The target is a type VII secretion system-associated protein from Nocardia. Its site is a largely helical surface, bordered by a short strand and several loops, and the binder is an antibody Fv made of a VH and a VL chain.

Target sequence: MWLGGGLSEEEPRGSGTALAGAVMDRSESGTVRQGDWFVLTSPAWEPNESEQSPPPRTIVGRWKIGADGRVGPFEPNPAYLPPDEQSPTDPLDALLHLIHAGDADAGAELVPTLRQSVVEIGCDEHGRPVIDKAPDDVPCVLVVTAHAQKFGPPVQRWLRLVGDELPAVIPPGVDILLNANGRAAFRLRAEALHRDGSATRD

Starting design: VH: QVQLVQSGAEVKKPGSSVKVSCKASGYTLSDSLIHWVRQAPGQGLEWMGIIFELLGYIYYNQRFKGRVTITADESTSTAYMELSSLRSEDTAVYYCARQSNKLKVIVYWGQGTLVTVSS VL: DIVMTQTPLSLSVTPGQPASISCRSSQSLLLFDKTILLHWYLQKPGQSPQLLIYKASNRASGVPDRFSGSGSGTDFTLKISRVEAEDVGVYYCMQGLDYPSTFGQGTKLEIK

Predicted complex (target, then binder):
Amino acid sequence: MWLGGGLSEEEPRGSGTALAGAVMDRSESGTVRQGDWFVLTSPAWEPNESEQSPPPRTIVGRWKIGADGRVGPFEPNPAYLPPDEQSPTDPLDALLHLIHAGDADAGAELVPTLRQSVVEIGCDEHGRPVIDKAPDDVPCVLVVTAHAQKFGPPVQRWLRLVGDELPAVIPPGVDILLNANGRAAFRLRAEALHRDGSATRD
Amino acid sequence: QVQLVQSGAEVKKPGSSVKVSCKASGYTLSDSLIHWVRQAPGQGLEWMGIIFELLGYIYYNQRFKGRVTITADESTSTAYMELSSLRSEDTAVYYCARQSNKLKVIVYWGQGTLVTVSS
Amino acid sequence: DIVMTQTPLSLSVTPGQPASISCRSSQSLLLFDKTILLHWYLQKPGQSPQLLIYKASNRASGVPDRFSGSGSGTDFTLKISRVEAEDVGVYYCMQGLDYPSTFGQGTKLEIK
């Protein structure tokens, strides 16, 4: 892996970006700088003498590098093909898999990483989030972390937003069903979304 | 040293409810995964559910069909499991168990709470 | 749900002799990072379960080296190279890959 071998100057900066890269590193993914972007590559691809650039289907996603050197939110690649159905589709999905396996550290990183990731929320034909009740009568919205998580019953519209914008479009008391039809489906409680390490306590 | 101390044994009538407490010391409850496991007399271990308070995450084994409610109180470092509509088949020892954050696996078990359901 | 099947359900072993317990899962217990989420617990008479082996092959703190775990995919084995009197109890395998977490039926080990 050409990333992470003690050469931290080449890694993305920012808490959410660094965490997402570290999580995907468990799957032997890599990060490559291409112009104004850090590009996250699939574990199924390795550079060689005849192929120095990752094919589009092996790019998991990317971060924009701003003129000030700060890194923007993770943008999943809609064309990404995971190596198999058990592989995560993106860094957030990788965290969900780890949480299902009992990894409390991954749990602590879920909300910070979500806030720095581009996700899609399920909406009606007018662009309004669809709120349905879970079996326990709690209202929920659907959110997917990547295009590859859009399976099961069709949603009329998926709207892209950065995860830190979710509290502004979701009514209070509404939970988030992350990747509801995926292998690591997860219900994030509304109150967990609103917690902030820098915010005042109750 | 992490310890989980459970509430005492209970005898209940069919149709009633029981609420078992599990008080944790030595770790912060909010960043812990707490499991509930039961064991009927002479039987194996049966997983009931899990709570991860930081995310407000709770998962119930569907075998219990809404009869189980798991909660936590961070201010007292106490997790709770309530089982409603008790039947004689619910006679069991009920355990709470906590994952080690380092090993990412259940390491710490409460002493168990015997719940006996009889007329 | 992932079904965990243990064999045998009962063992009677002469002290000093080896013992072997098999656990089979209905699907692979391999996580995307190659971690194997299969664990072994020992429940001694009248006690709560205690962790013995985690992630297929790692001994928990304080577990004697006569205990070893092995396996991959769906087939796992717990071995005791020389059984001692303190090893009496019920051994459970458990999967931590997917909810609900599930246990094998248990294997009761007795001294002959």
């Amino acid at each position: 892996m050409w990333l992470g071998g003690g050469l931290s100057e080449e890694e993305p900066r920012g808490s959410g970006t660094a965490l997402a890269g570290a999580v995907m590193d468990r799957s032997e993914s890599g990060t490559v700088r291409q112009g104004d972007w850090f590009v996250l590559t699939s574990p199924a691809w390795e550079p060689n003498e005849s192929e120095q650039s990752p094919p589009p289907r092996t790019i998991v996603g990317r971060w924009k590098i701003g003129a000030d050197g700060r890194v923007g939110p993770f943008e999943p690649n809609p064309a990404y093909l995971p190596p198999d159905e058990q592989s995560p589709t993106d860094p957030l999905d990788a965290l969900l898999h780890l949480i299902h396996a009992g990894d409390a550290d991954a749990g602590a990183e879920l909300v910070p990483t979500l806030r720095q990731s581009v996700v899609e929320i399920g909406c009606d034909e007018h662009g309004r989030p669809v709120i349905d009740k879970a079996p326990d009568d709690v209202p929920c919205v659907l959110v997917v972390t990547a295009h590859a998580q859009k399976f099961g019953p069709p949603v009329q519209r998926w709207l892209r937003l950065v995860g830190d914008e979710l509290p502004a479009v979701i009514p209070p008391g509404v939970d988030i069903l992350l990747n509801a039809n995926g292998r690591a489906a997860f219900r994030l409680r509304a109150e967990a979304l609103h917690r902030d390490g820098s915010a005042t306590r109750d | 040293q992490v310890q989980l101390v459970q509430s005492g044994a209970e005898v209940k009538k069919p149709g009633s409810s029981v609420k078992v407490s599990c008080k944790a010391s030595g770790y912060t409850l909010s960043d812990s995964l707490i499991h509930w496991v039961r064991q009927a007399p002479g039987q194996g271990l049966e997983w009931m559910g899990i709570i991860f308070e930081l995310l407000g995450y709770i998962y119930y084994n569907q075998r219990f069909k809404g009869r189980v409610t798991i909660t936590a109180d961070e201010s007292t470092s106490t997790a709770y499991m309530e089982l409603s509509s008790l039947r004689s088949e619910d006679t069991a020892v009920y355990y709470c168990a906590r994952q080690s954050n380092k090993l990412k696996v259940i390491v710490y078990w409460g002493q168990g709470t015997l719940v006996t359901v009889s007329s | 749900d992932i079904v965990m099947t243990q064999t045998p359900l009962s063992l009677s072993v002469t002290p000093g002799q080896p013992a072997s317990i098999s656990c089979r899962s209905s699907q692979s217990l391999l996580l995307f990072d190659k971690t194997i989420l299969l664990h072994w617990y020992l429940q001694k008479p009248g006690q709560s379960p205690q962790l013995l082996i985690y992630k297929a092959s790692n001994r928990a703190s304080g577990v004697p080296d006569r205990f070893s775990g092995s396996g991959s995919g769906t087939d796992f084995t717990l071995k005791i190279s020389r059984v001692e009197a303190e090893d009496v109890g019920v051994y459970y395998c458990m999967q931590g890959l997917d909810y609900p977490s599930t246990f094998g039926q248990g294997t009761k080990l007795e001294i002959k």

Every structure here is predicted, and every effect comes from comparing computed interfaces rather than from measurement. Residues are numbered sequentially along each chain, not by an antibody scheme. Each variant is made from, and compared with, the best design so far, called the template.

What the VL D33G variant does to predicted binding, relative to the starting template, is reduce it. VL Asp33, in CDR-L1, lies against target Arg26 and forms a salt bridge with it. Glycine has neither the charge nor a side chain to offer, which plausibly accounts for the loss, although the variant's own placement is uncertain. Asp33 stays.

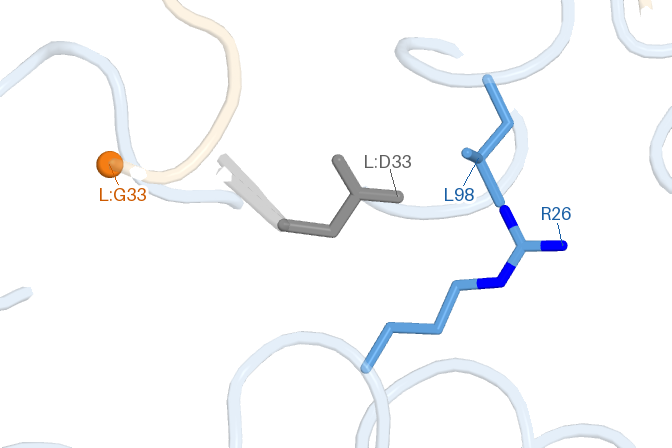
VL D33G laid onto the template's pose, with the old side chain in gray, the new residue in orange and target Arg26 and Leu98 in blue. Throughout, dashed lines are the polar contacts of just the one model drawn; the description keeps to bonds found in a majority of the models.

Introduced together into this binder, VH L54W and VL F32P are roughly neutral for predicted binding. In the template, VH Leu54 of CDR-H2 touches target Ala108, while VL Phe32 of CDR-L1 nestles among target Arg26, Ser27, Pro88, Ala94, His97 and Leu98. The variant cannot be placed reliably, and the contacts do not explain why giving up such a well-surrounded ring costs so little. Neither change is kept.

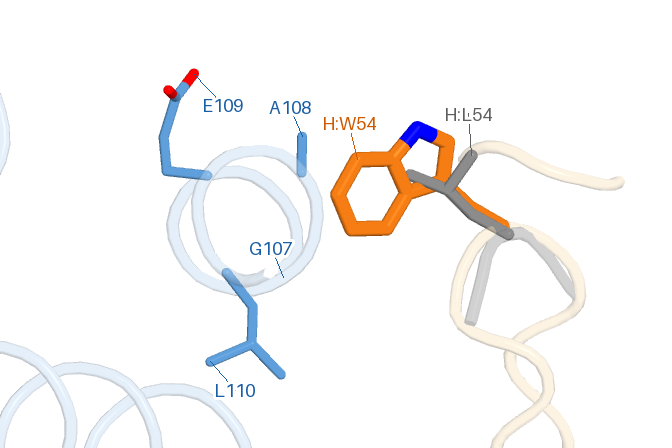
VH L54W overlaid on the template's pose, beside target Gly107, Ala108, Glu109 and Leu110.

The likely effect of VH D31V with VH Y57I is that modelled binding gets weaker. Asp31 of CDR-H1 only grazes target Ala104, whereas Tyr57 of CDR-H2 rests against target Phe186 on the strand. Losing that aromatic pairing is a reasonable suspect, but the new geometry is unresolved and the two changes are not tested apart. The template stands.

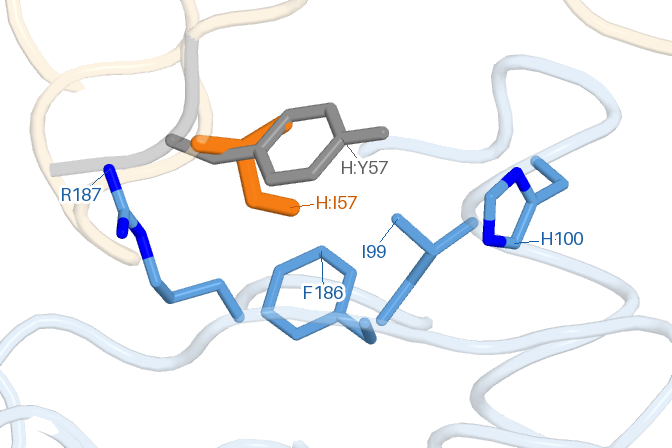
VH Y57I superimposed on the template's pose, with target Ile99, His100, Phe186 and Arg187.

Applied to the template, VH N101M disfavors binding in the prediction. Asn101 of CDR-H3 makes only a glancing contact with target Ala104, and no dependable arrangement emerges for the methionine. A nonpolar side chain may be a poor neighbour for the acidic target Asp105 close by. The change is dropped.

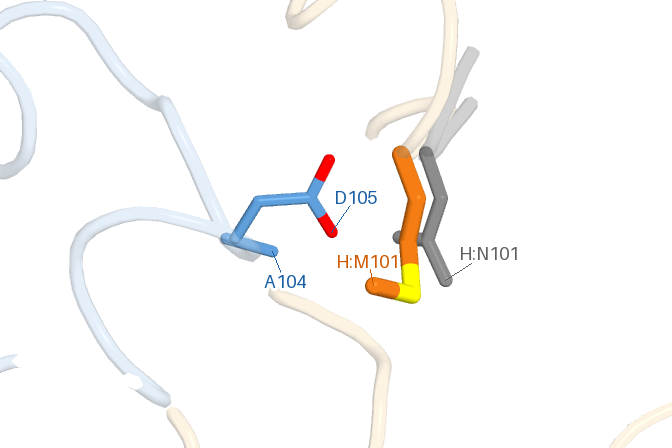
VH N101M laid onto the template's pose, near target Ala104 and Asp105.

When it comes to VH F52S with VH Y57D, computed binding to the target gets worse. Both changes remove a ring from CDR-H2: Phe52 covers target Ala104 and Gly107, and Tyr57 meets target Phe186. Small residues such as alanine and glycine leave a flat patch on a helix that a ring can lie across. Short, polar replacements probably cover these surfaces poorly, though the variant has no trustworthy pose and the cost cannot be divided between the changes. Both rings stay.

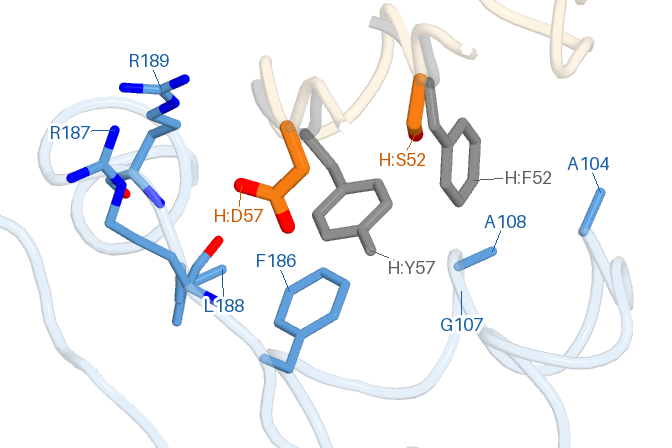
VH F52S and Y57D overlaid on the template's pose, with target Ala104, Gly107, Ala108 and Phe186 through Arg189.

Where VL L37Q and VL D98Y are made, this binder's predicted affinity climbs. Gln37 in CDR-L1 touches target Ala101 just as the leucine does. In CDR-L3, Asp98 has no consistent partner, but Tyr98 reaches target His97 and Arg183. A tyrosine ring offers a broad face to the flat groups of histidine and arginine, so the added packing is a plausible source of the gain, although neither change is isolated. This variant becomes the template.

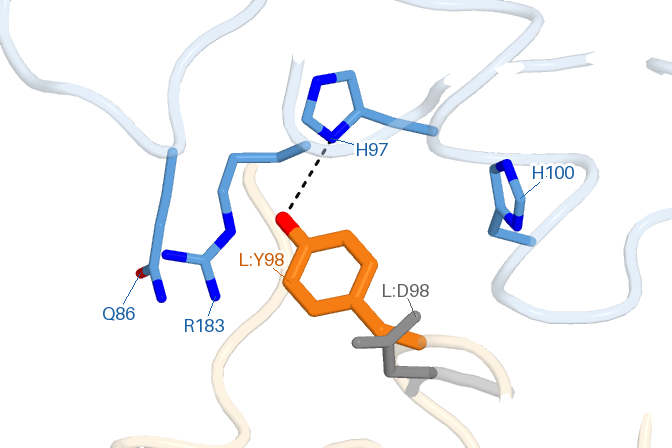
VL D98Y with target Gln86, His97, His100 and Arg183.

What the variant carrying VH L54M and VL F32E does to modelled binding is reduce it sharply. In the new template, VH Leu54 contacts target Ala108 and its backbone hydrogen-bonds to target Arg195. VL Phe32 sits against target Ser27, Pro88, Ala94, His97 and Leu98. Glutamate would bring a charge into that largely nonpolar pocket, which is probably costly, but the variant's position is uncertain and the methionine may contribute. Both changes are set aside.

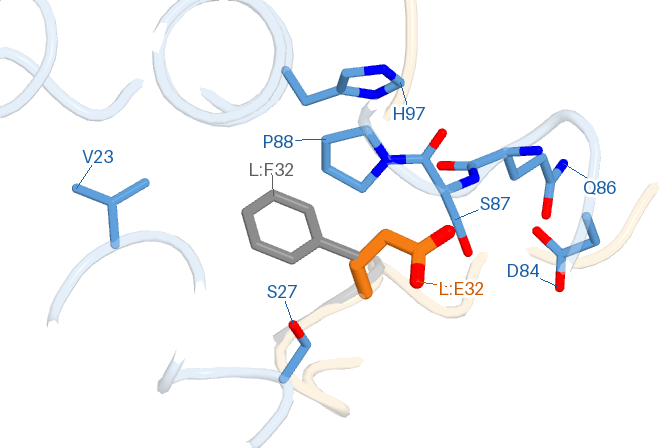
VL F32E superimposed on the template's pose, among target Val23, Ser27, Asp84, Gln86, Ser87, Pro88 and His97.

Introduced alone, VL F32T is a large setback for predicted binding. Threonine is small and branched, and is unlikely to span the pocket from target Pro88 to Leu98 as the phenyl ring does. Its contacts cannot be assigned with confidence, but the single change shows that this template depends on the position. The earlier tolerance of proline, in another template and alongside VH L54W, remains an unexplained exception. Phe32 stays.

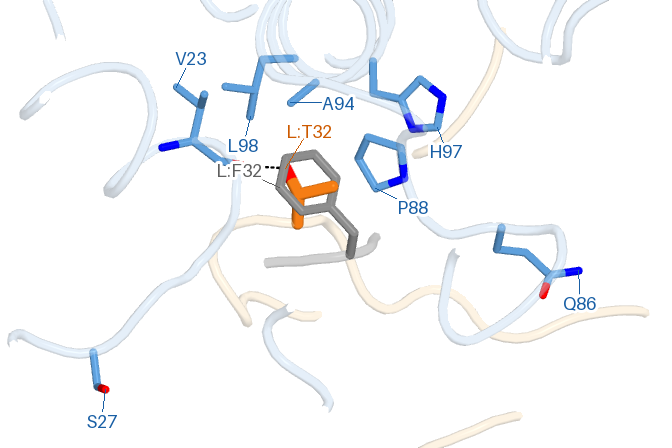
VL F32T with target Val23, Ser27, Gln86, Pro88, Ala94, His97 and Leu98.

The expected effect of VH D31K with VH N101K is that binding gets stronger. Both original residues merely brush target Ala104. Lys31 now hydrogen-bonds to the backbone of target Asp202, and Lys101 forms a salt bridge with target Asp105. Long, positive side chains appear to suit these acidic surroundings, which would also fit the poorer showing of the variants with valine at 31 or methionine at 101. The share of each lysine is unknown, and both enter the template.

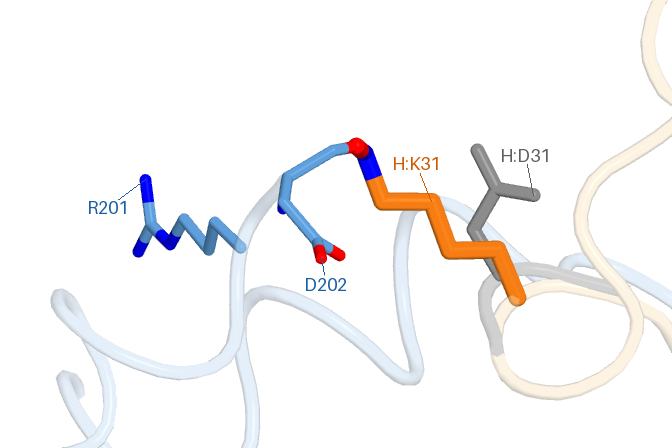
VH D31K beside target Arg201 and Asp202.

Applied to this template, VL G96M with VL L97W strongly disfavors computed binding. In CDR-L3, Gly96 and Leu97 both skim target His100 and Ala101, and Leu97 also skims target Gln86. Met96 still makes only marginal contact, now extending to target Gly102, while Trp97 settles against Gln86. Elsewhere, VL Leu31 loses target His97 and Ala101, and VL Tyr98 also loses His97. The added bulk seems to disturb neighbouring packing for little return, and neither change is kept.

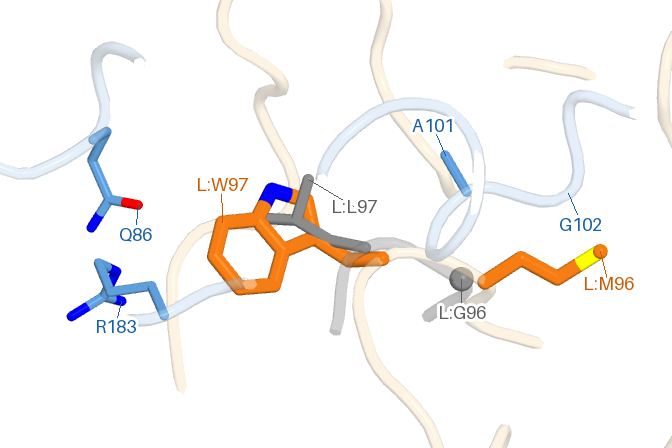
VL G96M and L97W with target Gln86, Ala101, Gly102 and Arg183.

Now, when it comes to VH K104H, predicted binding stays about where it is. Lys104 of CDR-H3 lies along target Asp103 and forms a salt bridge with it, but also sits near the like charge of target Arg26. Histidine gives up the salt bridge, avoids that repulsion and contacts target Gly102 and Asp103. These effects may roughly cancel. The template keeps its lysine.

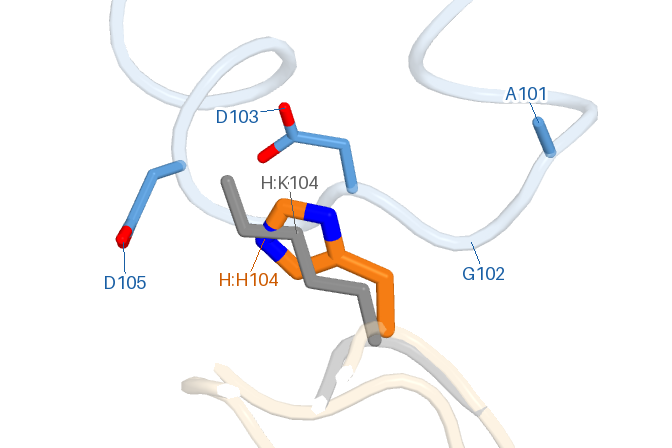
VH K104H with target Ala101, Gly102, Asp103 and Asp105.

Where VH K104T is made, the modelled affinity falls steeply. Threonine cannot reproduce the lysine's salt bridge to target Asp103, and the variant has no reliable pose. Since histidine does without that bridge, its loss alone is an unlikely explanation. More probably the position needs a side chain long enough to reach the target loop. Lys104 again stays.

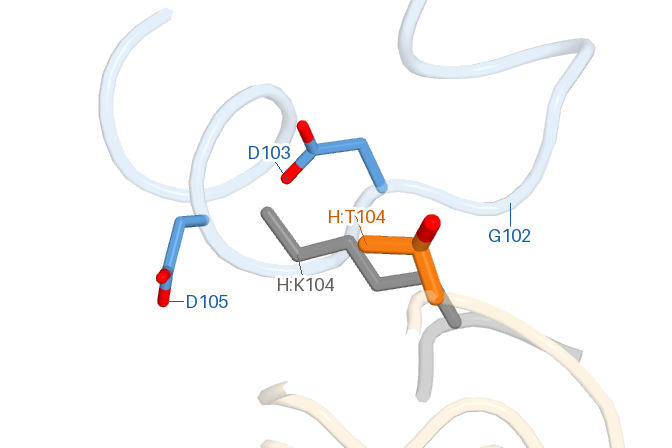
VH K104T near target Gly102, Asp103 and Asp105.

What the variant combining VH K104H and VL F32Y does to predicted binding is essentially nothing. VH His104 again meets target Gly102 and Asp103. VL Tyr32 keeps the ring's contacts with target Pro88, Ala94, His97 and Leu98, and also touches target Val23 and hydrogen-bonds to its backbone. Against that, packing is lost between VL Leu31 and target His97, and between VL Asp33 and target Arg26. The pocket appears to accept either ring, and the template is unchanged.

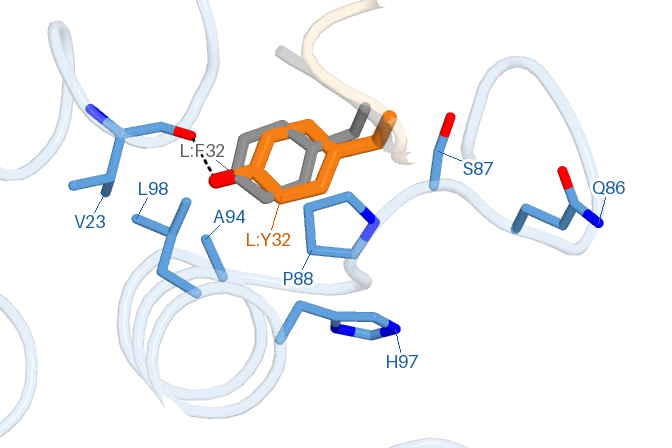
VL F32Y among target Val23, Gln86, Ser87, Pro88, Ala94, His97 and Leu98.

Introduced into the template, VH Q99N is an improvement for computed binding. Glutamine and asparagine at this CDR-H3 position both hydrogen-bond to the backbone of target Gly102, so the differences lie elsewhere. VH Glu53 gains a salt bridge with target Arg189, VH Tyr57 gains contact with target Arg187, and VH Lys101 now packs against target Asp105. An amide shorter by one methylene may let VH settle closer while holding the same bond. The change is kept.

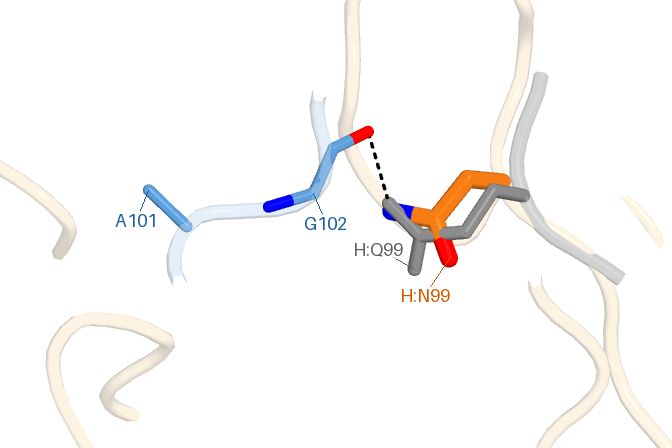
VH Q99N beside target Ala101 and Gly102.

The best design overall carries VH D31K, Q99N and N101K together with VL L37Q and D98Y. It is predicted to bind far better than the start, and its interface is modelled with confidence.

Final design: VH: QVQLVQSGAEVKKPGSSVKVSCKASGYTLSKSLIHWVRQAPGQGLEWMGIIFELLGYIYYNQRFKGRVTITADESTSTAYMELSSLRSEDTAVYYCARNSKKLKVIVYWGQGTLVTVSS VL: DIVMTQTPLSLSVTPGQPASISCRSSQSLLLFDKTIQLHWYLQKPGQSPQLLIYKASNRASGVPDRFSGSGSGTDFTLKISRVEAEDVGVYYCMQGLYYPSTFGQGTKLEIK

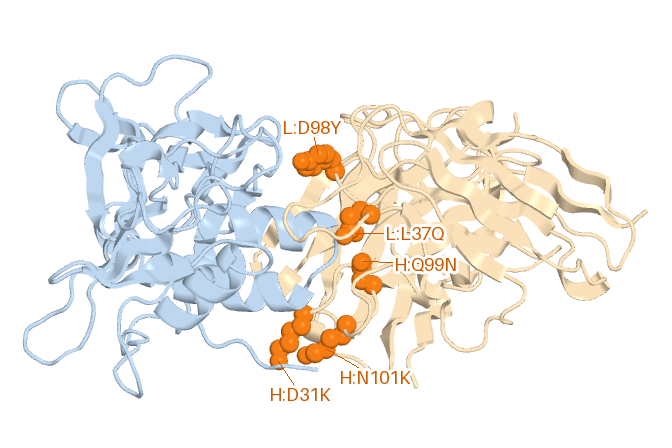
The whole final complex, with the target in pale blue, the binder in pale orange and the side chains that differ from the start as orange spheres.

On the VL side, the predictions favor an aromatic ring at position 32, phenylalanine or apparently tyrosine, in the pocket formed by target Pro88, Ala94, His97 and Leu98. Next to it they favor an aspartate at 33 to pair with target Arg26. Tyrosines at VL 98 and 99 cover target Arg183 and His100, while VL Gln37 rests on target Ala101.

On the VH side, the favored design spreads nonpolar and aromatic side chains (Leu33, Phe52, Leu54, Leu55 and Tyr57) across the target from Gly102 to Leu110 and onto the strand around Phe186, with VH Glu53 pairing with target Arg189. CDR-H3 does best with a short amide at 99 for the backbone of target Gly102, a lysine at 101 for target Asp105, and lysine or histidine at 104 for target Asp103. VH Lys31 comes with the favored pair of lysines, though its hydrogen bond is not among the final contacts.

The predictions argue against glycine at VL 33, methionine at VH 101 and, most strongly, threonine at VL 32 or VH 104. On the less direct evidence of paired changes, they also discourage a negative charge at VL 32, removing the rings of CDR-H2, and added bulk at VL 96 and 97.